The starting design was an 86-residue minibinder that laid its β-sheet across helices and loops of a T2SS/T4P/T4SS family ATPase from Staphylococcus carnosus.

Target: MKRLLDTILTDAISKNVSDIHFIPIEKEVIIKFRIHDDLINYDNIEILTYLKLLTFMKFQAVLDVSNYHQAQSGQTTFKHQKLYNLRVSTLPLSLGIESCVIRLSPQYFYQDTDRDGPKHFYHLMNKKQGLILFTGPTGVL

Starting design: MSFRVRVDEFDFDGMTETETYPEVDLDDLIDRLRREGFTVAATRLRHGDNRFLLLPVRRDDRLHAYLIVELNTGDAEIFVFPPPPQ

In silico complex, binder last:
Amino acid sequence: MKRLLDTILTDAISKNVSDIHFIPIEKEVIIKFRIHDDLINYDNIEILTYLKLLTFMKFQAVLDVSNYHQAQSGQTTFKHQKLYNLRVSTLPLSLGIESCVIRLSPQYFYQDTDRDGPKHFYHLMNKKQGLILFTGPTGVL
Amino acid sequence: MSFRVRVDEFDFDGMTETETYPEVDLDDLIDRLRREGFTVAATRLRHGDNRFLLLPVRRDDRLHAYLIVELNTGDAEIFVFPPPPQ
């Protein structure tokens, strides 16, 4: 599943796609790319392949994998030359199947802000010489 | 009933390791999971001629695994989620 998703995302990036639509129809799922105002047919995949891919996407975007009754939205990242934000949105259809949309947007600060990521944040919190690590949570005492 | 099962294991980075078991008795697997204290629900999904079972496997309100069973072909996928960090 990871290789298939990577291929779809890489192809979408190369074509400046803003949104990837997964549309279940009959026995197949149509994958469409949105480029500006156009919605272009990219590929079709089998329903089983889509169910597996959707499970993977839900896990990556921190969605509830087993909830196919409510619309969900979450975020993850994908790196291809630069870092992209992926917003994953699901919408339930009848019979327990869901449509899905991935919105891609570049992260403008991915290269220059890695020094300011979690490590920098912990440094700021630990001005008193590792106080958080000693009172930590599981942390949290 | 025997199923060809693919097991995908997730880790904290979302990386997966995949292993395939050619013949798995699904009822026996479910019974063993229930004996180990897991709750296994089942939902039927029908789309066109395709029929599936969707089976979340939970314990202590945590989703441990998720099974997708294709009844037409005897193929199944099991996603195994990482345990919480120690």

The binder's F10, F81 and P82 gathered around the target's helical F59, while binder F52, I68 and F79 covered the target surface running from I47 to T55. Binder strands 3 to 5 met the target loop bearing V65, S66 and Y68, and salt bridges reached target K27, K52 and D64. All structures and binding effects described here came from computational prediction, not laboratory measurement. Each mutant was built from and compared with the incumbent, the best design up to that point.

## Mutant 1: F10V

F10V was predicted to be unfavorable for binding. On strand 1, F10 had rested against target F56 and F59, and with valine no reliable binding pose emerged. In this sequence context, the shorter side chain may have covered too little of the aromatic pair.

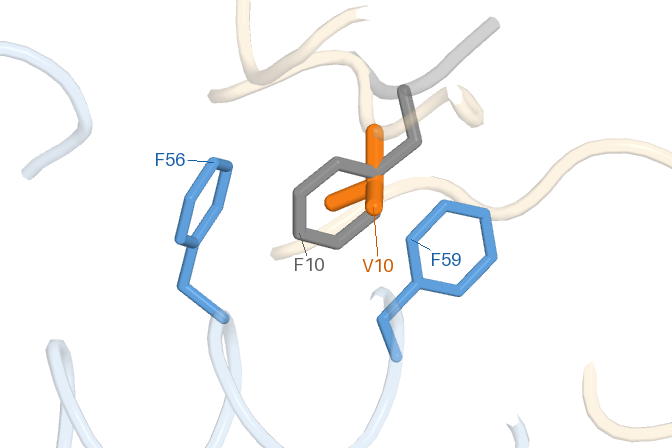
F10V overlaid on the incumbent's pose near target F56 and F59, with the old side chain gray, the new one orange and target residues blue. In every panel, a dashed line is a polar contact in that particular model; the discussion ignores those that don't recur across predictions.

## Mutant 2: L45E

For L45E, predicted affinity declined from the incumbent's. The strand 3 leucine had lain against target G96 and I97, whereas the mutant could not be placed with confidence. Glutamate probably paid to shed water at a site offering it no compensating charge.

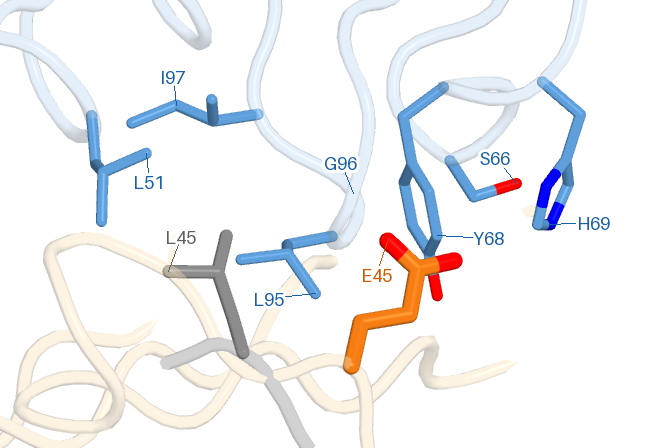
L45E overlaid on the incumbent's pose, with target G96, I97 and neighboring residues.

## Mutant 3: F10G and G14Q

Upon F10G and G14Q, the complex was predicted to form less readily, and its geometry became uncertain. Glycine removed the ring that met target F56 and F59, while glutamine added bulk on strand 2, where G14 had only grazed those residues and target Q60. Either substitution could have been responsible.

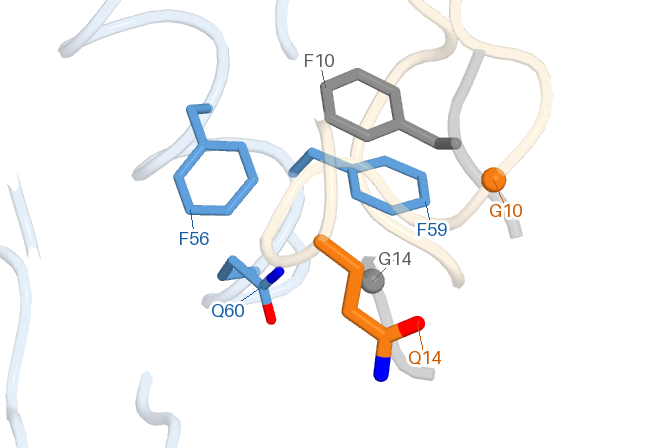
F10G and G14Q overlaid on the incumbent's pose beside target F56, F59 and Q60.

## Mutant 4: I68P and E70Q

If the binder underwent I68P and E70Q, its complex was expected to form less readily. On strand 5, I68 had touched target L51 and E70 target L48; the mutant had no dependable pose. Proline lacks the backbone NH that pairs strands and may have distorted the sheet, although its effect was not separated from that of E70Q.

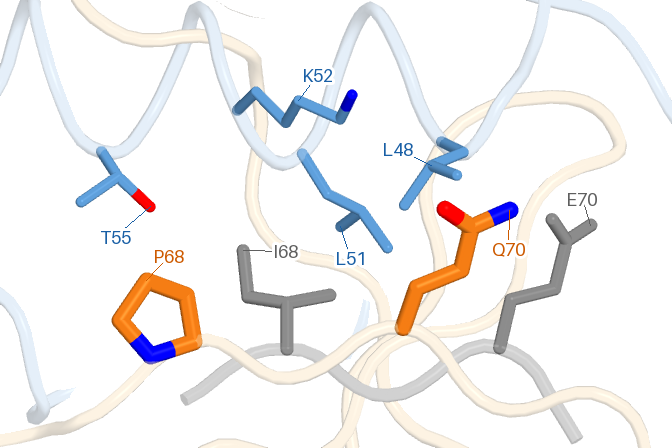
I68P and E70Q overlaid on the incumbent's pose, facing target L48, L51, K52 and T55.

## Mutant 5: F79L

F79L was computed to be unfavorable for binding and left the placement unresolved. The strand 6 phenylalanine had covered target K52 and T55. A flat ring can lie along the hydrocarbon stem of lysine, a fit that leucine apparently could not reproduce.

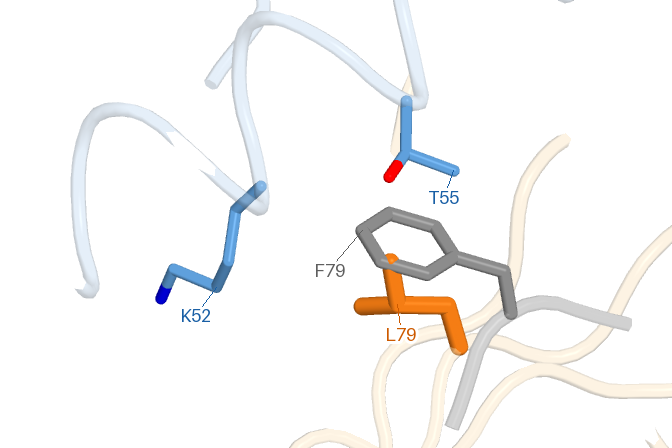
F79L beside target K52 and T55.

## Mutant 6: F81V

With F81V, modelled affinity fell below the incumbent's. F81, also on strand 6, had spanned target F59 and V65, but the valine mutant found no convincing pose. Valine was plausibly too short to join the helix and loop in one nonpolar cluster.

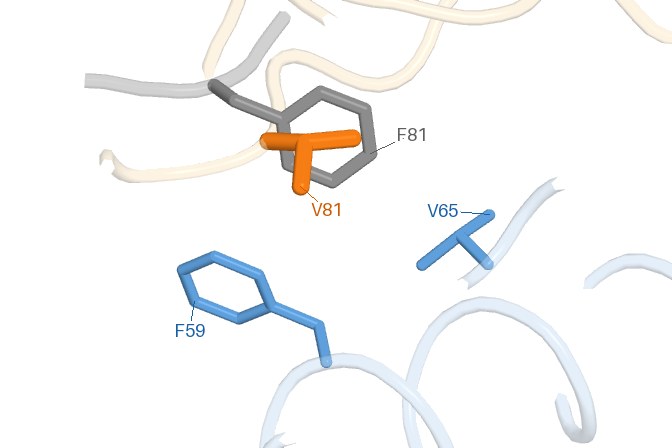
F81V overlaid on the incumbent's pose between target F59 and V65.

## Mutant 7: F12N

Upon F12N, the complex was predicted to form more readily, and this mutant became the incumbent. Neither side chain at this loop position held a persistent target contact. The pose shifted, however, and binder H47 gained a hydrogen bond to the backbone of target I25. Asparagine often suits turns and may have acted through loop shape; local contacts did not explain the gain.

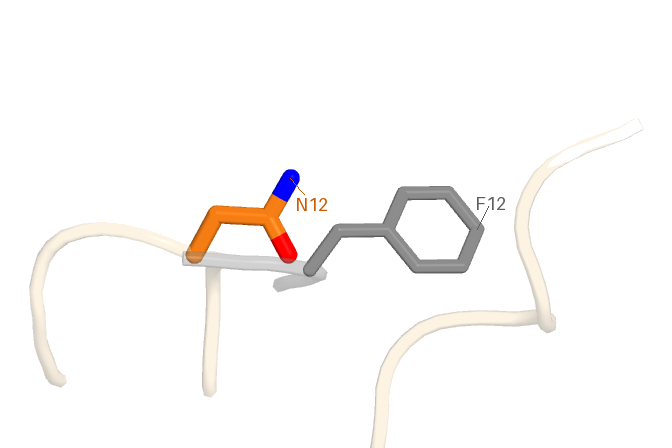
F12N, with no target residue near enough to be drawn.

## Mutant 8: F10Y and P56K

A binder carrying F10Y and P56K was expected to form its complex far less readily, and no credible pose was obtained. Tyrosine added a hydroxyl to the ring beside target F56 and F59, while lysine replaced the compact strand 4 proline that touched target S66. Crowding or burial of a polar group at either site could have contributed.

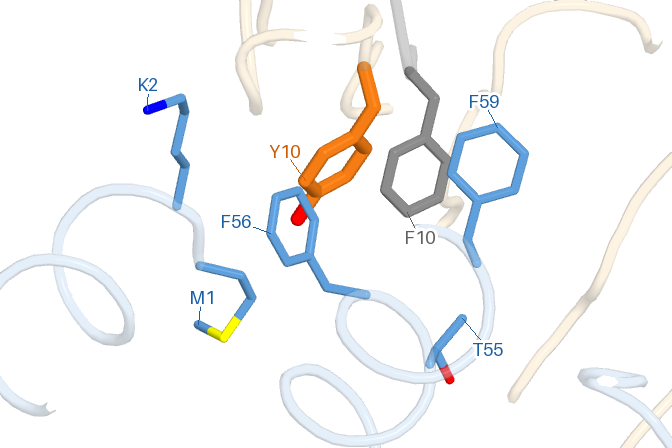
F10Y overlaid on the incumbent's pose near target T55, F56 and F59.

## Mutant 9: L54N

L54N was predicted to be strongly unfavorable for binding. The strand 4 leucine had leaned on target Y68, and with asparagine the arrangement became indeterminate. A small polar amide was probably a poor partner for the tyrosine ring.

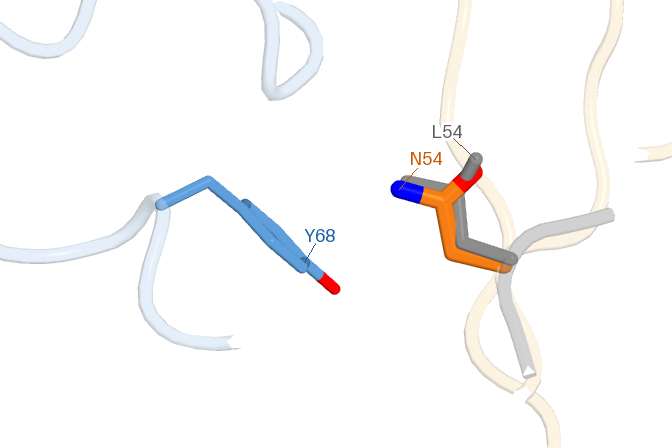
L54N next to target Y68.

## Mutant 10: F81L and P82T

For F81L with P82T, computed affinity dropped far below the incumbent's, without a trustworthy pose. Both original residues had touched target F59, and F81 also reached target V65. Losing the aromatic ring and loosening the loop that followed it were both plausible causes.

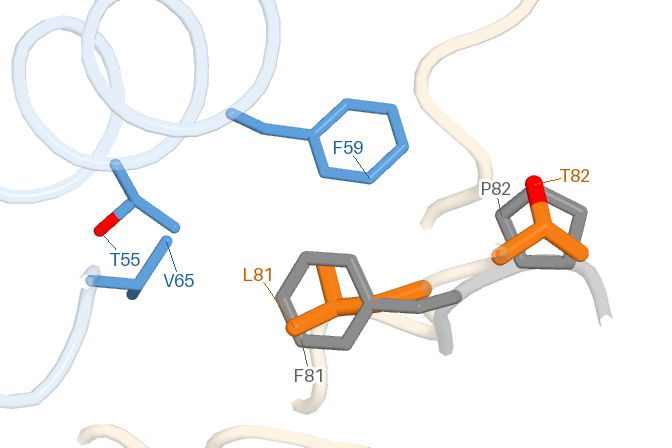
F81L and P82T overlaid on the incumbent's pose near target T55, F59 and V65.

## Mutant 11: F81W

Upon F81W, the modelled complex formed far less readily and had no well-defined geometry. Tryptophan preserved aromatic character, but its larger ring system may not have fitted between target F59 and V65. Together with F81V, this suggested a site closely matched to phenylalanine in size.

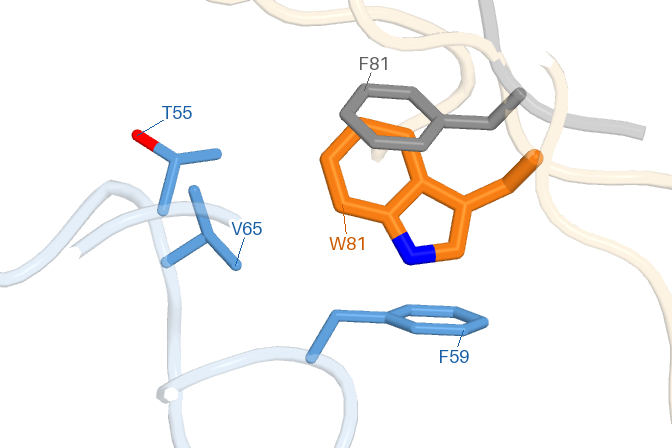
F81W among target T55, F59 and V65.

## Mutant 12: Y66H and F81E

If the binder underwent Y66H and F81E, its complex was expected to form far less readily. Y66, on strand 5, had contacted target V65 and S66, and F81 target F59 and V65; the mutant could not be reliably positioned. A smaller, more polar ring and a carboxylate probably suited this largely nonpolar patch poorly, though their effects could not be separated.

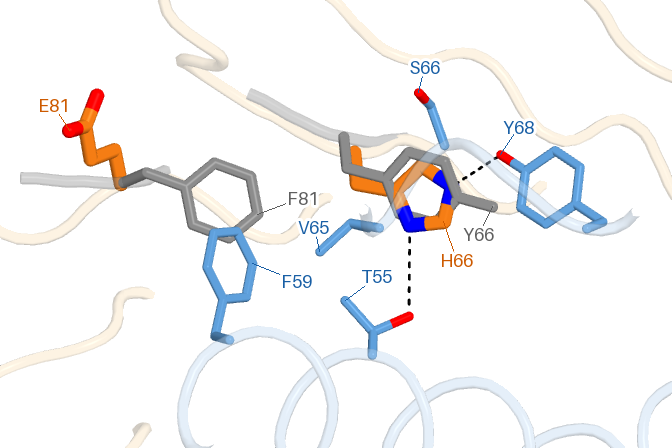
Y66H and F81E with target F59, V65, S66 and Y68.

## Mutant 13: H47F

H47F was predicted to be favorable for binding and joined F12N in the incumbent. On strand 3, histidine had touched target I25, E26, K27, I47 and I97 and hydrogen-bonded to the backbone of target I25. Phenylalanine gave up that bond, kept the same neighbors and also reached target P24 and E28. Broader nonpolar coverage apparently outweighed the lost polar interaction.

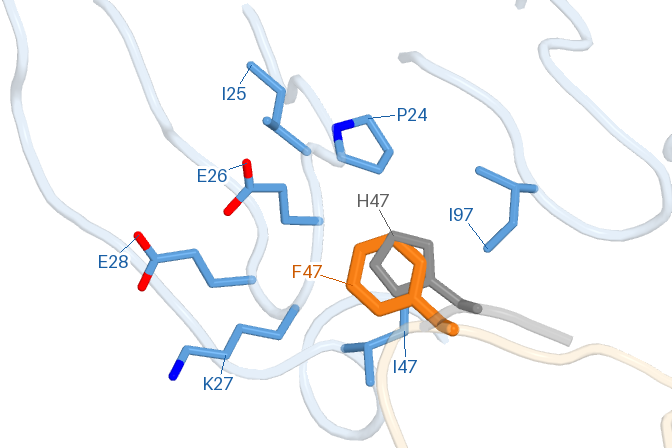
H47F against target P24 through E28, I47 and I97.

## Mutant 14: F79M

With F79M, predicted affinity declined steeply from the incumbent's. Methionine still touched target K52 and T55, but the pose shifted. Binder G14 lost its backbone hydrogen bond to target Q60, and binder T43 and L63 parted from target L95 and S66, respectively. As with F79L, the result suggested that a rigid ring seated the sheet better than an aliphatic chain.

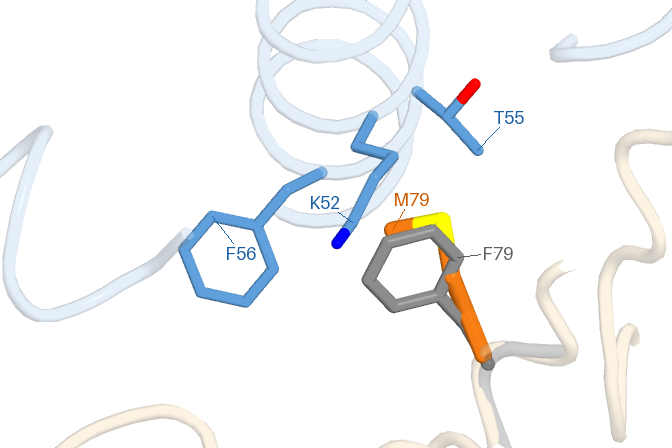
F79M near target K52, T55 and F56, with the old binder overlaid on the new pose.

## Mutant 15: F10V and D11S

Upon F10V and D11S, the complex was predicted to form more readily, and both substitutions entered the incumbent. V10 kept target F59 but released target F56. D11 had only brushed target F59, and S11 lay just as lightly against target F56, F59 and Q60. The backbone hydrogen bond to target Q60 passed from binder G14 to N12, and binder M15 gained contact with target M1 and T55.

F10V alone had lowered predicted affinity in the starting design, so its effect seemed to depend on context. D11S, the inherited F12N and H47F, or some combination may have let this edge of the sheet settle differently.

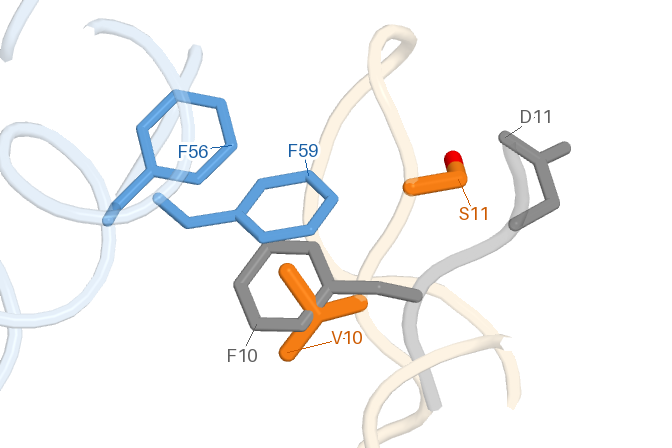
F10V and D11S beside target F56 and F59.

## Mutant 16: L45Q

A binder carrying L45Q was expected to form its complex far less readily. Leucine's contacts with target G96 and I97 gave way to an uncertain pose. Because neutral glutamine fared poorly, as glutamate had, the difficulty probably lay in polarity or shape rather than charge alone.

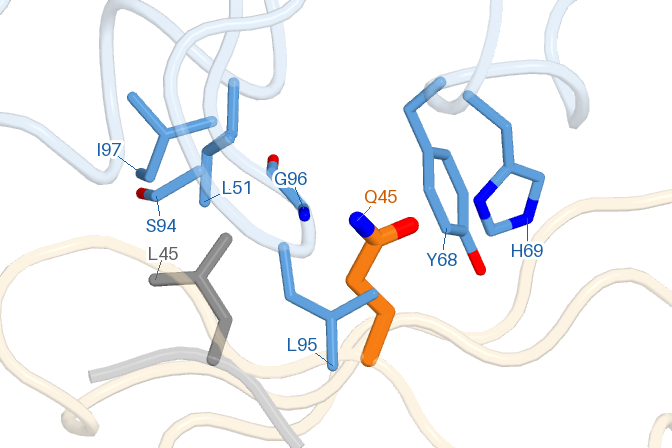
L45Q overlaid on the incumbent's pose, with target G96, I97 and surrounding residues.

## Mutant 17: Y66N

Y66N was predicted to be strongly unfavorable for binding. Tyrosine had lain against target V65 and Y68; asparagine kept the former contact and hydrogen-bonded to the latter. Binder F81 gained contact with target T55, but binder T43 lost both its hydrogen bond and its packing with target Y68. The new bond apparently could not replace an aromatic ring that helped hold this cluster together.

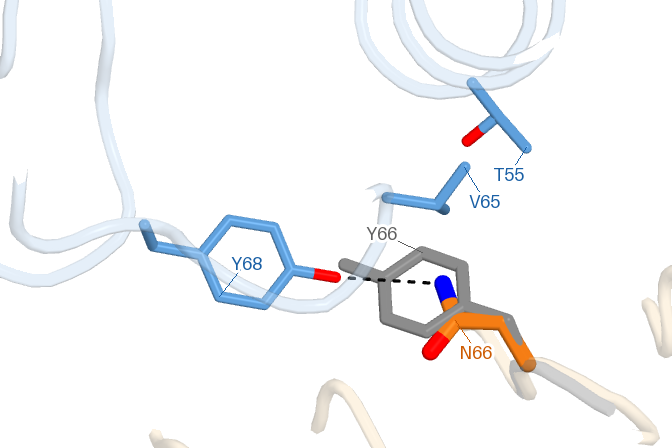
Y66N with target T55, V65 and Y68.

## What the target asked of a binder

The best design was mutant 15, carrying F10V, D11S, F12N and H47F. Its modelled interface was confident, and its predicted binding was far better than that of the start.

Final design: MSFRVRVDEVSNDGMTETETYPEVDLDDLIDRLRREGFTVAATRLRFGDNRFLLLPVRRDDRLHAYLIVELNTGDAEIFVFPPPPQ

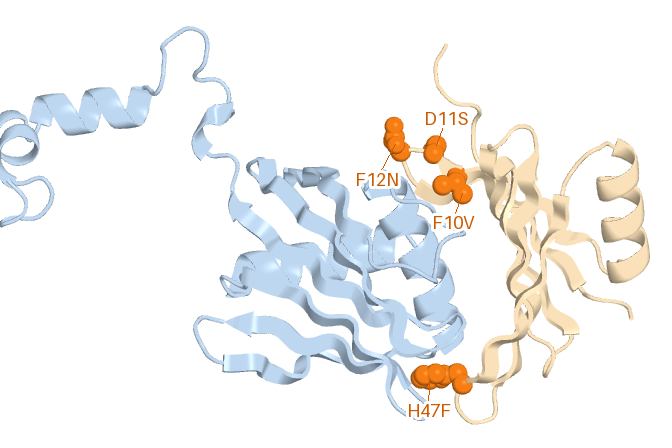
The final complex, with the target pale blue, the binder pale orange and side chains differing from the start as orange spheres.

The predictions favored a broad, closely fitted nonpolar sheet face. They preferred phenylalanine at binder position 47 against target P24 to E28, at 79 over target K52 and T55, and at 81 between target F59 and V65. They also favored leucine at binder 45 against target G96 and I97, with binder L54 and Y66 supporting target Y68. Asparagine was preferred at binder loop position 12, while valine at 10 was favored only alongside the other retained substitutions. Binder F52 on the target helix, T43 bonded to target Y68, and the salt bridges from binder D49 and E77 to target K27 and K52 persisted but were never varied.

The predictions disfavored polar replacements at binder positions 45, 54 and 66, aliphatic replacements at 79, and both smaller and larger side chains at 81. A new hydrogen bond did not by itself improve predicted binding when it came at the expense of nonpolar fit.